# Side-chain substitutions in a minibinder against EspC

A protein helix offers a binder a mixed surface, with hydrocarbon side chains that shun water lying beside polar and charged groups that pay to leave it. This is the problem posed by the helical site on EspC, a type VII ESX excreted virulence factor from Pseudonocardiaceae. All structures and binding effects below are computed estimates, and none has been measured.

Target sequence: MGEHGEEFGADLYKLLVVAKDNLPSVAAEYREAASKLGAVLSNLDGVLRRPDLFGGGSLGPVHAAWVALHADAAKFLSDTESSLTDTGEALAQAVNQYAETDHAAKVELDRLRQTVGEPVPDQR

Starting binder sequence: SLKEQLKLVIEAIKILFPLKDHLRKKHDIKDMPPKQRKISRRARKRAKAAEKELKKGGGSDAKLLLMFVALVGDLPKVIAVFLAMFEAAKKKQ

A model of the two together, with the target as the first chain:
Amino acid sequence: MGEHGEEFGADLYKLLVVAKDNLPSVAAEYREAASKLGAVLSNLDGVLRRPDLFGGGSLGPVHAAWVALHADAAKFLSDTESSLTDTGEALAQAVNQYAETDHAAKVELDRLRQTVGEPVPDQR
Amino acid sequence: SLKEQLKLVIEAIKILFPLKDHLRKKHDIKDMPPKQRKISRRARKRAKAAEKELKKGGGSDAKLLLMFVALVGDLPKVIAVFLAMFEAAKKKQ
């Protein structure tokens, strides 16, 4: 039936919106979170650091634990941001490759891109 | 919000599976290799669990975050399975 291509075109359009708008927007949220965590670590390092006759050793393990915890959190956020960005690119590639193999779906996808809009993140 | 991020990834996974099945039927492609089936089954199971958690009003933010991270890890693998169907379709040529 000819309607199957049109139904898949709408699904491809939804996936393209996810790939080009939604996932990059969420990735930016994780990048901002990583930036904020870096600022907290810088402030905490200044607070926990002390010139000591006696206390340097006593703060060493606590300071090291805080640094390790924040490093793990920063890596988690950065890895998540990278995964979201890479997923968006792979998803867009998958949409484009499907459209190259399904003419009816491509026609409907292109129609939606023209009538509803080209999916882009909020860029200006 | 975290709930909206989780819904986004769940929806993407839910759209990909019908498209994969349609592509398989359209090009008369046999079953996927066992590794690809395991990836697909795991992603479906985890998306269903996450959807159920959201319907309960969403547990703790920590639980939702762990589910999100798991699905973000699954999504590229599901996309790779989808792309492998195109390679199989080209061979049916």

The 93-residue minibinder meets the target through its helices 1 and 3. Each candidate carries substitutions in the incumbent, the best binder so far, and is compared with it.

## Leucine 19 to asparagine

Versus the incumbent, the leucine 19 to asparagine candidate is predicted to be the weaker binder. Leu19, in helix 1, rests against the target's Phe8 and Asp11, whereas the candidate has no reliable bound structure. A polar amide is plausibly a poor replacement for hydrocarbon beside an aromatic ring. The starting design is retained.

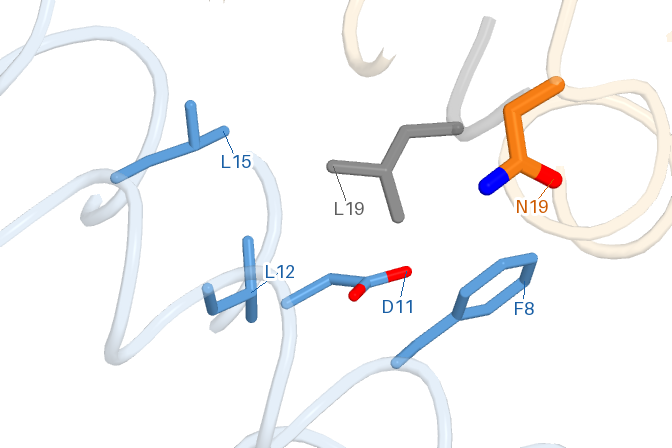
Leucine 19 to asparagine, overlaid on the incumbent's pose, with the old side chain gray, the new one orange and target Phe8, Asp11, Leu12 and Leu15 blue. The close-ups each come from a single predicted structure, whose polar contacts are dashed; some don't hold up in repeat predictions, and the text doesn't count them.

## Glutamine 5 to asparagine and phenylalanine 82 to tyrosine

If glutamine 5 to asparagine and phenylalanine 82 to tyrosine were made together, binding would be expected to suffer. Gln5, in helix 1, touches the target's Val26 and hydrogen-bonds to its Glu29 and Tyr30. Phe82, in helix 3, lies on target Ala94 and Tyr98. The candidate's placement is uncertain, and either a shortened amide or an added hydroxyl could be responsible.

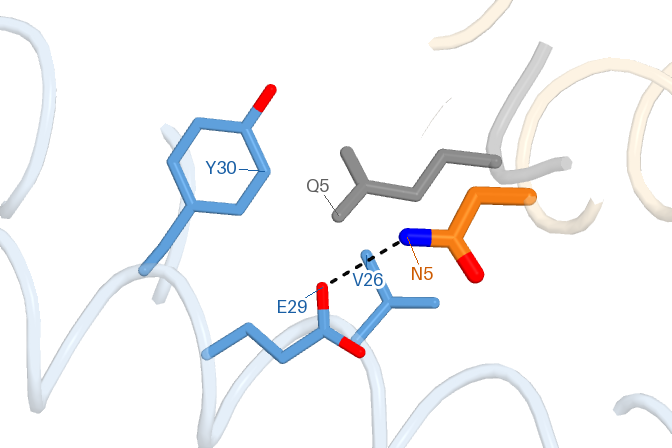
Glutamine 5 to asparagine, with target Val26, Glu29 and Tyr30.

## Leucine 75 to histidine

In the prediction, leucine 75 to histidine appears to compromise binding. Leu75, in helix 3, sits against the target's Thr87, and no dependable complex emerges with histidine. A flat, polar ring may fit there less well than a branched aliphatic chain.

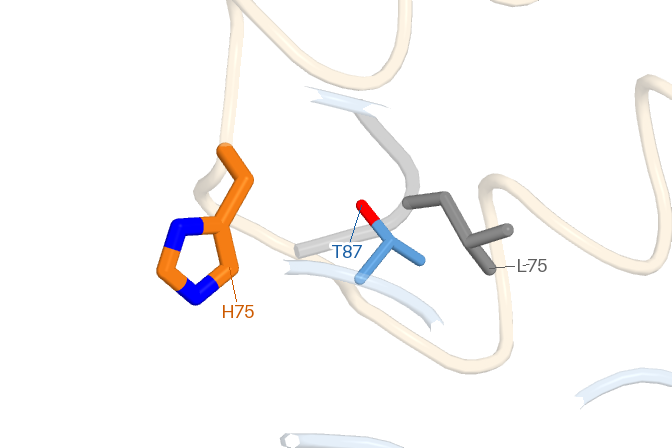
Leucine 75 to histidine, overlaid on the incumbent's pose, with target Thr87.

## Leucine 75 to glutamate

Predicted binding with leucine 75 to glutamate worsens. The binding geometry again becomes uncertain. Although the target's Thr87 has a hydroxyl, the two substitutions suggest that this spot prefers nonpolar contact to a potential hydrogen-bond partner.

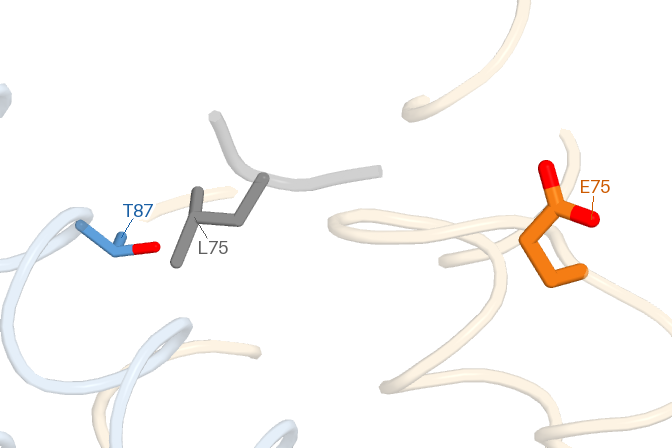
Leucine 75 to glutamate, overlaid on the incumbent's pose, with target Thr87.

## Lysine 26 to asparagine

When lysine 26 to asparagine is introduced, modelled binding is essentially unchanged. Lys26, in helix 1, forms a salt bridge with the target's Asp102, while asparagine makes no persistent contact. Elsewhere, binder Val72 gains contact with target Ser83, and binder Leu16 loses target Leu15. The salt bridge seems dispensable, perhaps because water competes for both charges. The incumbent stays.

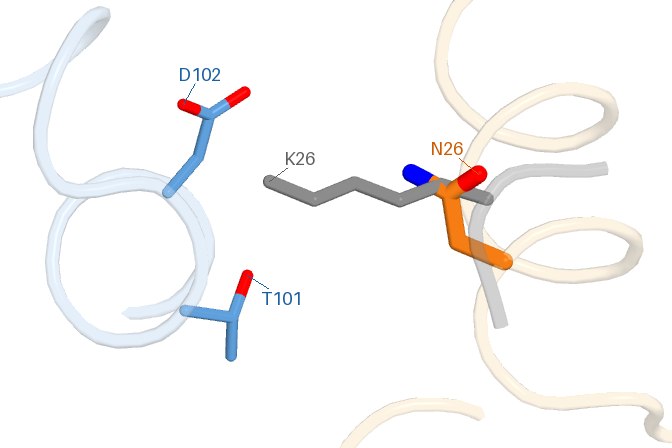
Lysine 26 to asparagine, with target Thr101 and Asp102.

## Leucine 75 to arginine and isoleucine 79 to proline

For leucine 75 to arginine with isoleucine 79 to proline, the prediction is reduced binding. These helix 3 positions normally cover the target's Thr87 and its Ala90 and Leu91, respectively. No trustworthy pose remains. Arginine brings charge to a nonpolar contact and proline interrupts helical hydrogen bonding, but their effects cannot be separated.

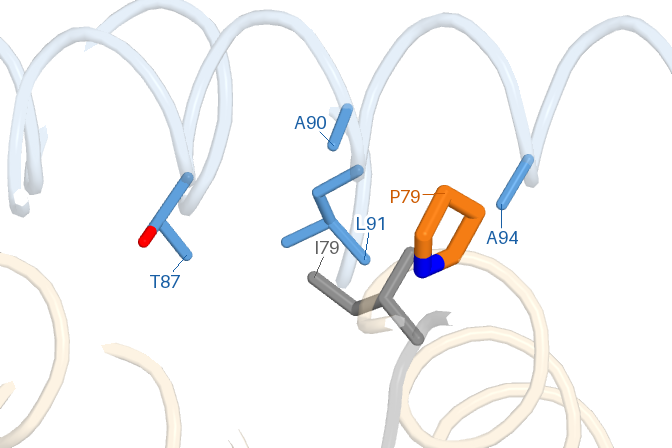
Isoleucine 79 to proline, overlaid on the incumbent's pose, with target Thr87, Ala90, Leu91 and Ala94.

## Histidine 22 to phenylalanine

Against the incumbent, the histidine 22 to phenylalanine candidate is predicted to be the weaker binder. His22, in helix 1, leans on the target's His4 and Phe8. Phenylalanine keeps an aromatic ring, yet the complex is poorly defined, so histidine's compact shape or polar nitrogens may matter.

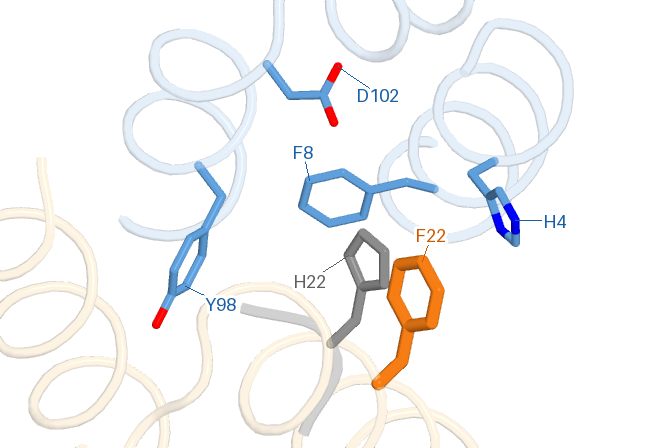
Histidine 22 to phenylalanine, with target His4, Phe8, Tyr98 and Asp102.

## Isoleucine 79 to threonine

Changing isoleucine 79 to threonine would be expected to leave binding untouched. Threonine keeps the contact with the target's Ala90 but loses its Leu91, while binder His22 gains a hydrogen bond to target Tyr98. The gain may offset the loss. The substitution is not carried forward.

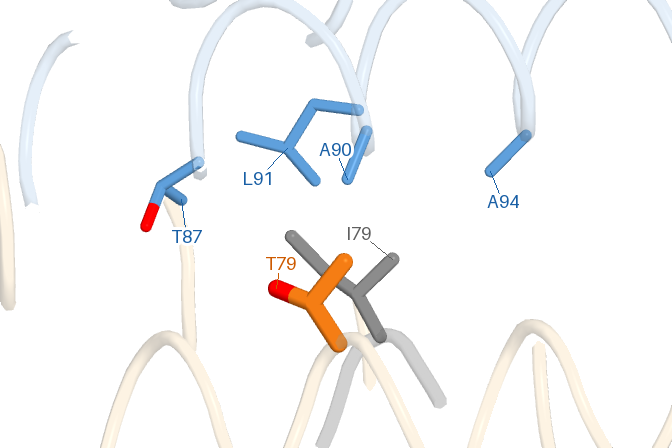
Isoleucine 79 to threonine, with target Thr87, Ala90, Leu91 and Ala94.

## Histidine 22 to tryptophan and phenylalanine 86 to histidine

As modelled, histidine 22 to tryptophan with phenylalanine 86 to histidine appears to impair binding. Phe86, in helix 3, ordinarily spans the target's Gln97, Tyr98 and Thr101. The candidate finds no convincing pose. Crowding near target Phe8 and a smaller, more polar ring at binder position 86 are both possible causes.

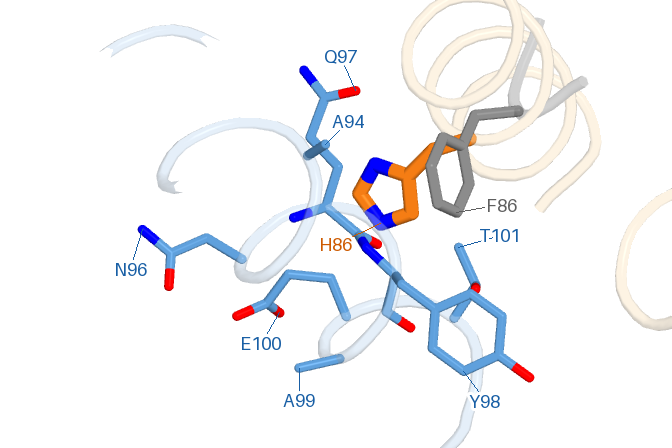
Phenylalanine 86 to histidine, overlaid on the incumbent's pose, with target Ala94, Gln97, Tyr98, Thr101 and their neighbours.

## Isoleucine 15 to valine and leucine 23 to threonine

Computed binding with isoleucine 15 to valine and leucine 23 to threonine declines. In helix 1, Ile15 fits against the target's Asp11, Lys14 and Leu15, and Leu23 against its Tyr98. Both replacements remove hydrocarbon and could loosen the fit, but the unresolved complex implicates neither alone.

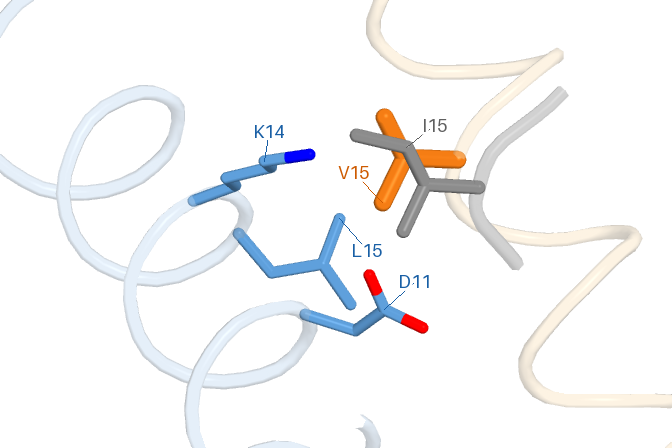
Isoleucine 15 to valine, with target Asp11, Lys14 and Leu15.

## Histidine 22 to isoleucine

When histidine 22 to isoleucine enters the incumbent, predicted binding is weakened. No reliable arrangement replaces the contacts with the target's His4 and Phe8. With both aliphatic and aromatic replacements faring poorly, hydrophobicity alone seems insufficient here.

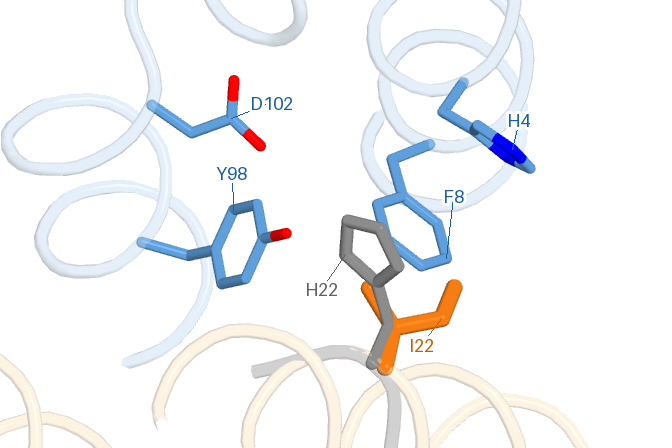
Histidine 22 to isoleucine, overlaid on the incumbent's pose, with target His4, Phe8, Tyr98 and Asp102.

## Alanine 12 to histidine and phenylalanine 82 to valine

The forecast for alanine 12 to histidine with phenylalanine 82 to valine is reduced binding. Ala12, in helix 1, only grazes the target's Leu15 and Val18. Histidine might crowd that space, while valine might leave a gap over target Ala94 and Tyr98. Without a credible pose, both explanations remain open.

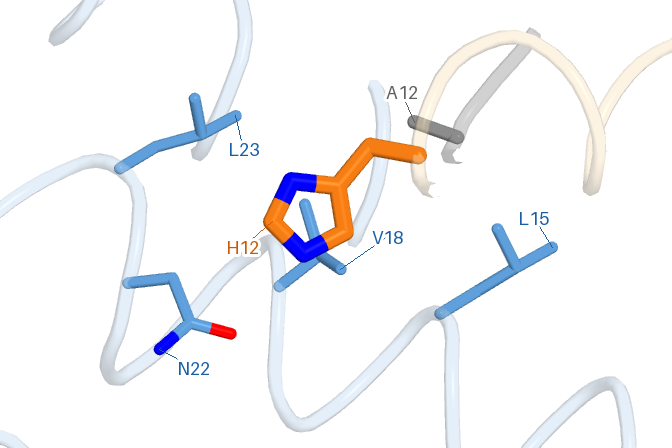
Alanine 12 to histidine, overlaid on the incumbent's pose, with target Leu15, Val18, Asn22 and Leu23.

## Lysine 26 to tyrosine

Relative to the incumbent, the lysine 26 to tyrosine candidate is expected to be the poorer binder. Its position on the target is uncertain. Losing the salt bridge to target Asp102 is an unlikely explanation, since asparagine loses it too. The bulky ring may be the difficulty.

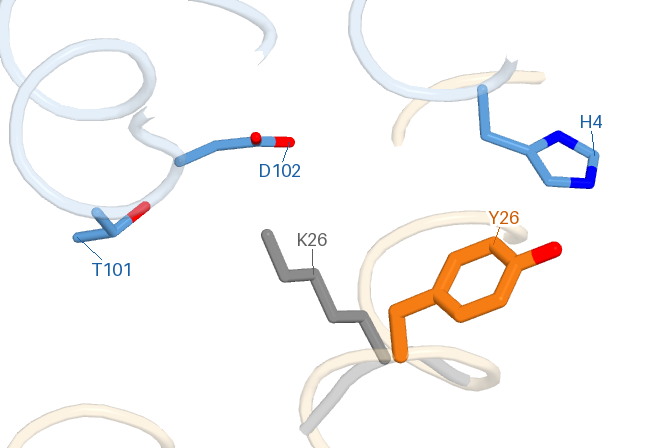
Lysine 26 to tyrosine, overlaid on the incumbent's pose, with target His4, Thr101 and Asp102.

## Leucine 83 to lysine

If leucine 83 to lysine were made, binding would be expected to improve. Leu83, in helix 3, contacts the target's Ala94 and Gln97. Lysine keeps Ala94, gives up Gln97, and both lies along and hydrogen-bonds to target Gln93. Its methylene chain seems to preserve nonpolar contact while its amine reaches a polar partner. This candidate becomes the incumbent.

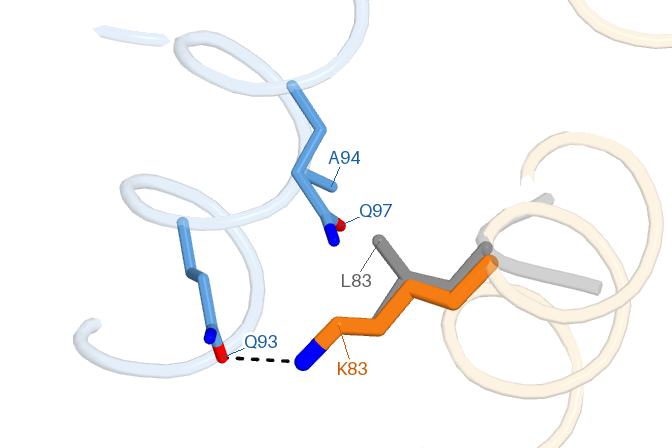
Leucine 83 to lysine, with target Gln93, Ala94 and Gln97.

## Proline 76 to arginine

By the prediction, proline 76 to arginine appears to boost binding greatly. Pro76, in helix 3, scarcely reaches the target's Thr87, whereas arginine rests against its Asp86 and forms a salt bridge with it. Removing proline also restores a backbone hydrogen-bond donor, so a steadier helix may contribute. Arg76 joins Lys83 in the incumbent.

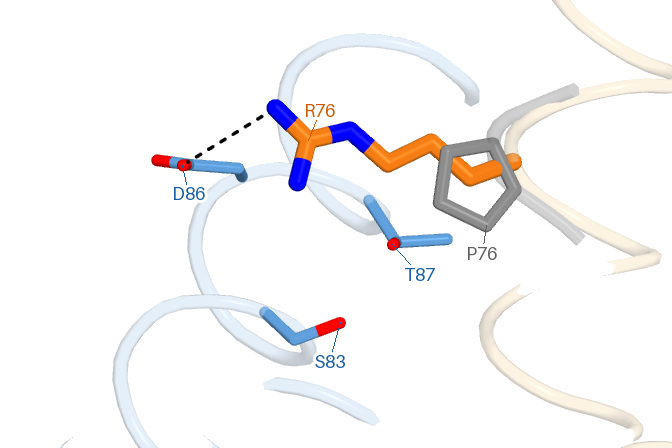
Proline 76 to arginine, with target Ser83, Asp86 and Thr87.

## Isoleucine 79 to valine

Modelled binding with isoleucine 79 to valine worsens. Valine still touches the target's Ala90 and Leu91, and binder Arg76 gains contact with target Thr87, so the contacts do not explain the decline. Nor does size alone, since the similarly sized threonine is tolerated, albeit in the starting design. Ile79 stays.

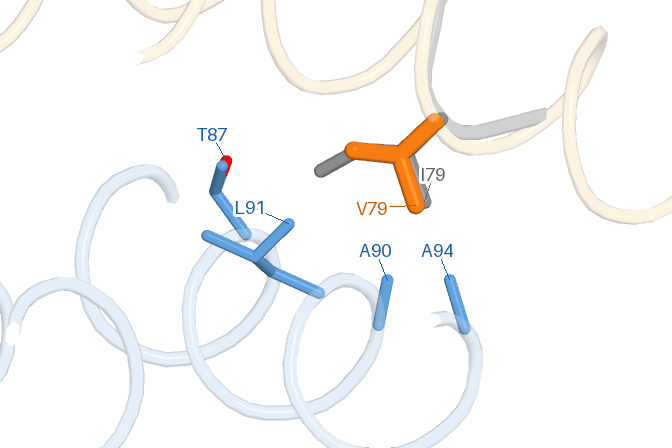
Isoleucine 79 to valine, with target Thr87, Ala90, Leu91 and Ala94.

## Leucine 75 to aspartate and isoleucine 79 to methionine

When leucine 75 to aspartate and isoleucine 79 to methionine are introduced, predicted binding is severely weakened. The packing over the target's Thr87, Ala90 and Leu91 gives way to an undetermined pose. A carboxylate at binder position 75 is suspect, given the glutamate result, but methionine's share is unknown.

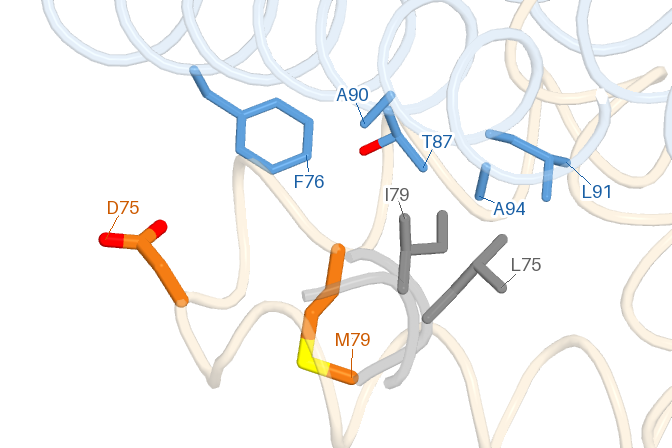
Leucine 75 to aspartate and isoleucine 79 to methionine, overlaid on the incumbent's pose, with target Phe76, Thr87, Ala90, Leu91 and Ala94.

## Glutamine 5 to lysine and proline 18 to lysine

For glutamine 5 to lysine with proline 18 to lysine, the prediction is enhanced binding. Lys5 keeps contact with the target's Val26 but trades the hydrogen bonds to its Glu29 and Tyr30 for a salt bridge to its loop residue Asp122, plus packing and a backbone hydrogen bond with its Asn22. Pro18, also in helix 1, hardly meets target Phe8. Lys18 lies against target Phe8 and Glu7 and forms salt bridges with Glu7 and Asp11.

Elsewhere, binder Glu11 pairs with target Lys14, and binder Val69 and Val72 gain target Thr80 and Leu23, respectively. Binder Leu8 leaves target Val18 and Asn22, and binder Lys26 loses a hydrogen bond to the backbone of target Thr101. Charge pairing and proline removal may both help, though neither substitution is isolated. Both are kept.

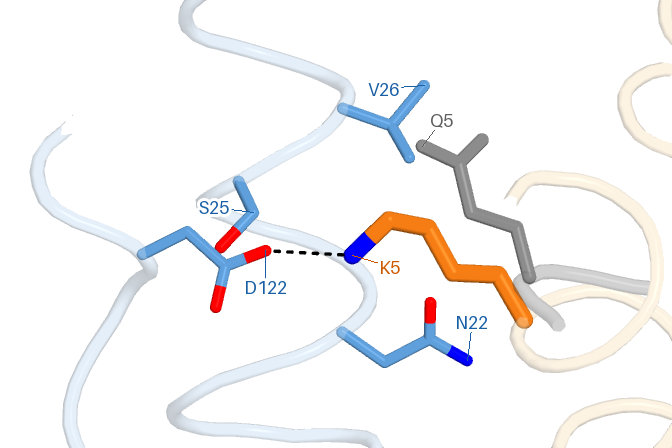
Glutamine 5 to lysine, with the previous binder overlaid on the new pose, beside target Asn22, Ser25, Val26 and Asp122.

## The resulting design

The best design carries Lys5, Lys18, Arg76 and Lys83. It is predicted to bind far better than the starting design, with a confidently modelled interface.

Final binder sequence: SLKEKLKLVIEAIKILFKLKDHLRKKHDIKDMPPKQRKISRRARKRAKAAEKELKKGGGSDAKLLLMFVALVGDLRKVIAVFKAMFEAAKKKQ

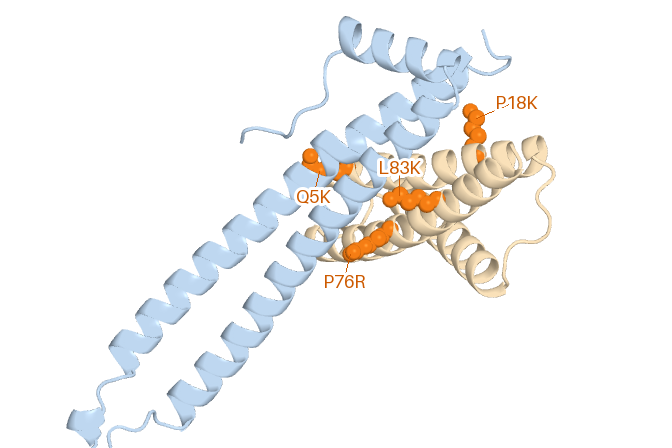
The whole final complex, with the target pale blue, the binder pale orange and the side chains that differ from the start as orange spheres.

## What the predictions favor

The predictions favor a nonpolar core. On binder helix 1, Ile15, Leu16, Leu19 and Leu23 cover the target's Phe8, Leu15, Leu91 and Tyr98. On helix 3, Leu65, Phe68, Val69 and Val72 meet the region around target Tyr30, Thr80 and Leu84, while Leu75, Ile79, Phe82 and Phe86 follow the target helix from Thr87 to Thr101. Single substitutions most directly support leucine at binder positions 19 and 75 and histidine at 22.

Around this core, the predictions favor long, positively charged side chains within reach of acidic or polar partners. Binder Arg76, facing target Asp86, gives the largest predicted gain, and Lys83, facing target Gln93, also helps. Binder Lys5 and Lys18, facing target Asp122 and the Glu7 and Asp11 pair, are supported only jointly.

The predictions disfavor polar or charged residues at binder positions 19 and 75, hydrophobic replacements for His22, tyrosine at 26, where the salt bridge itself seems optional, and valine at 79. Prolines in the contacting helices also appear worth avoiding, although their removal here always coincides with a new salt bridge.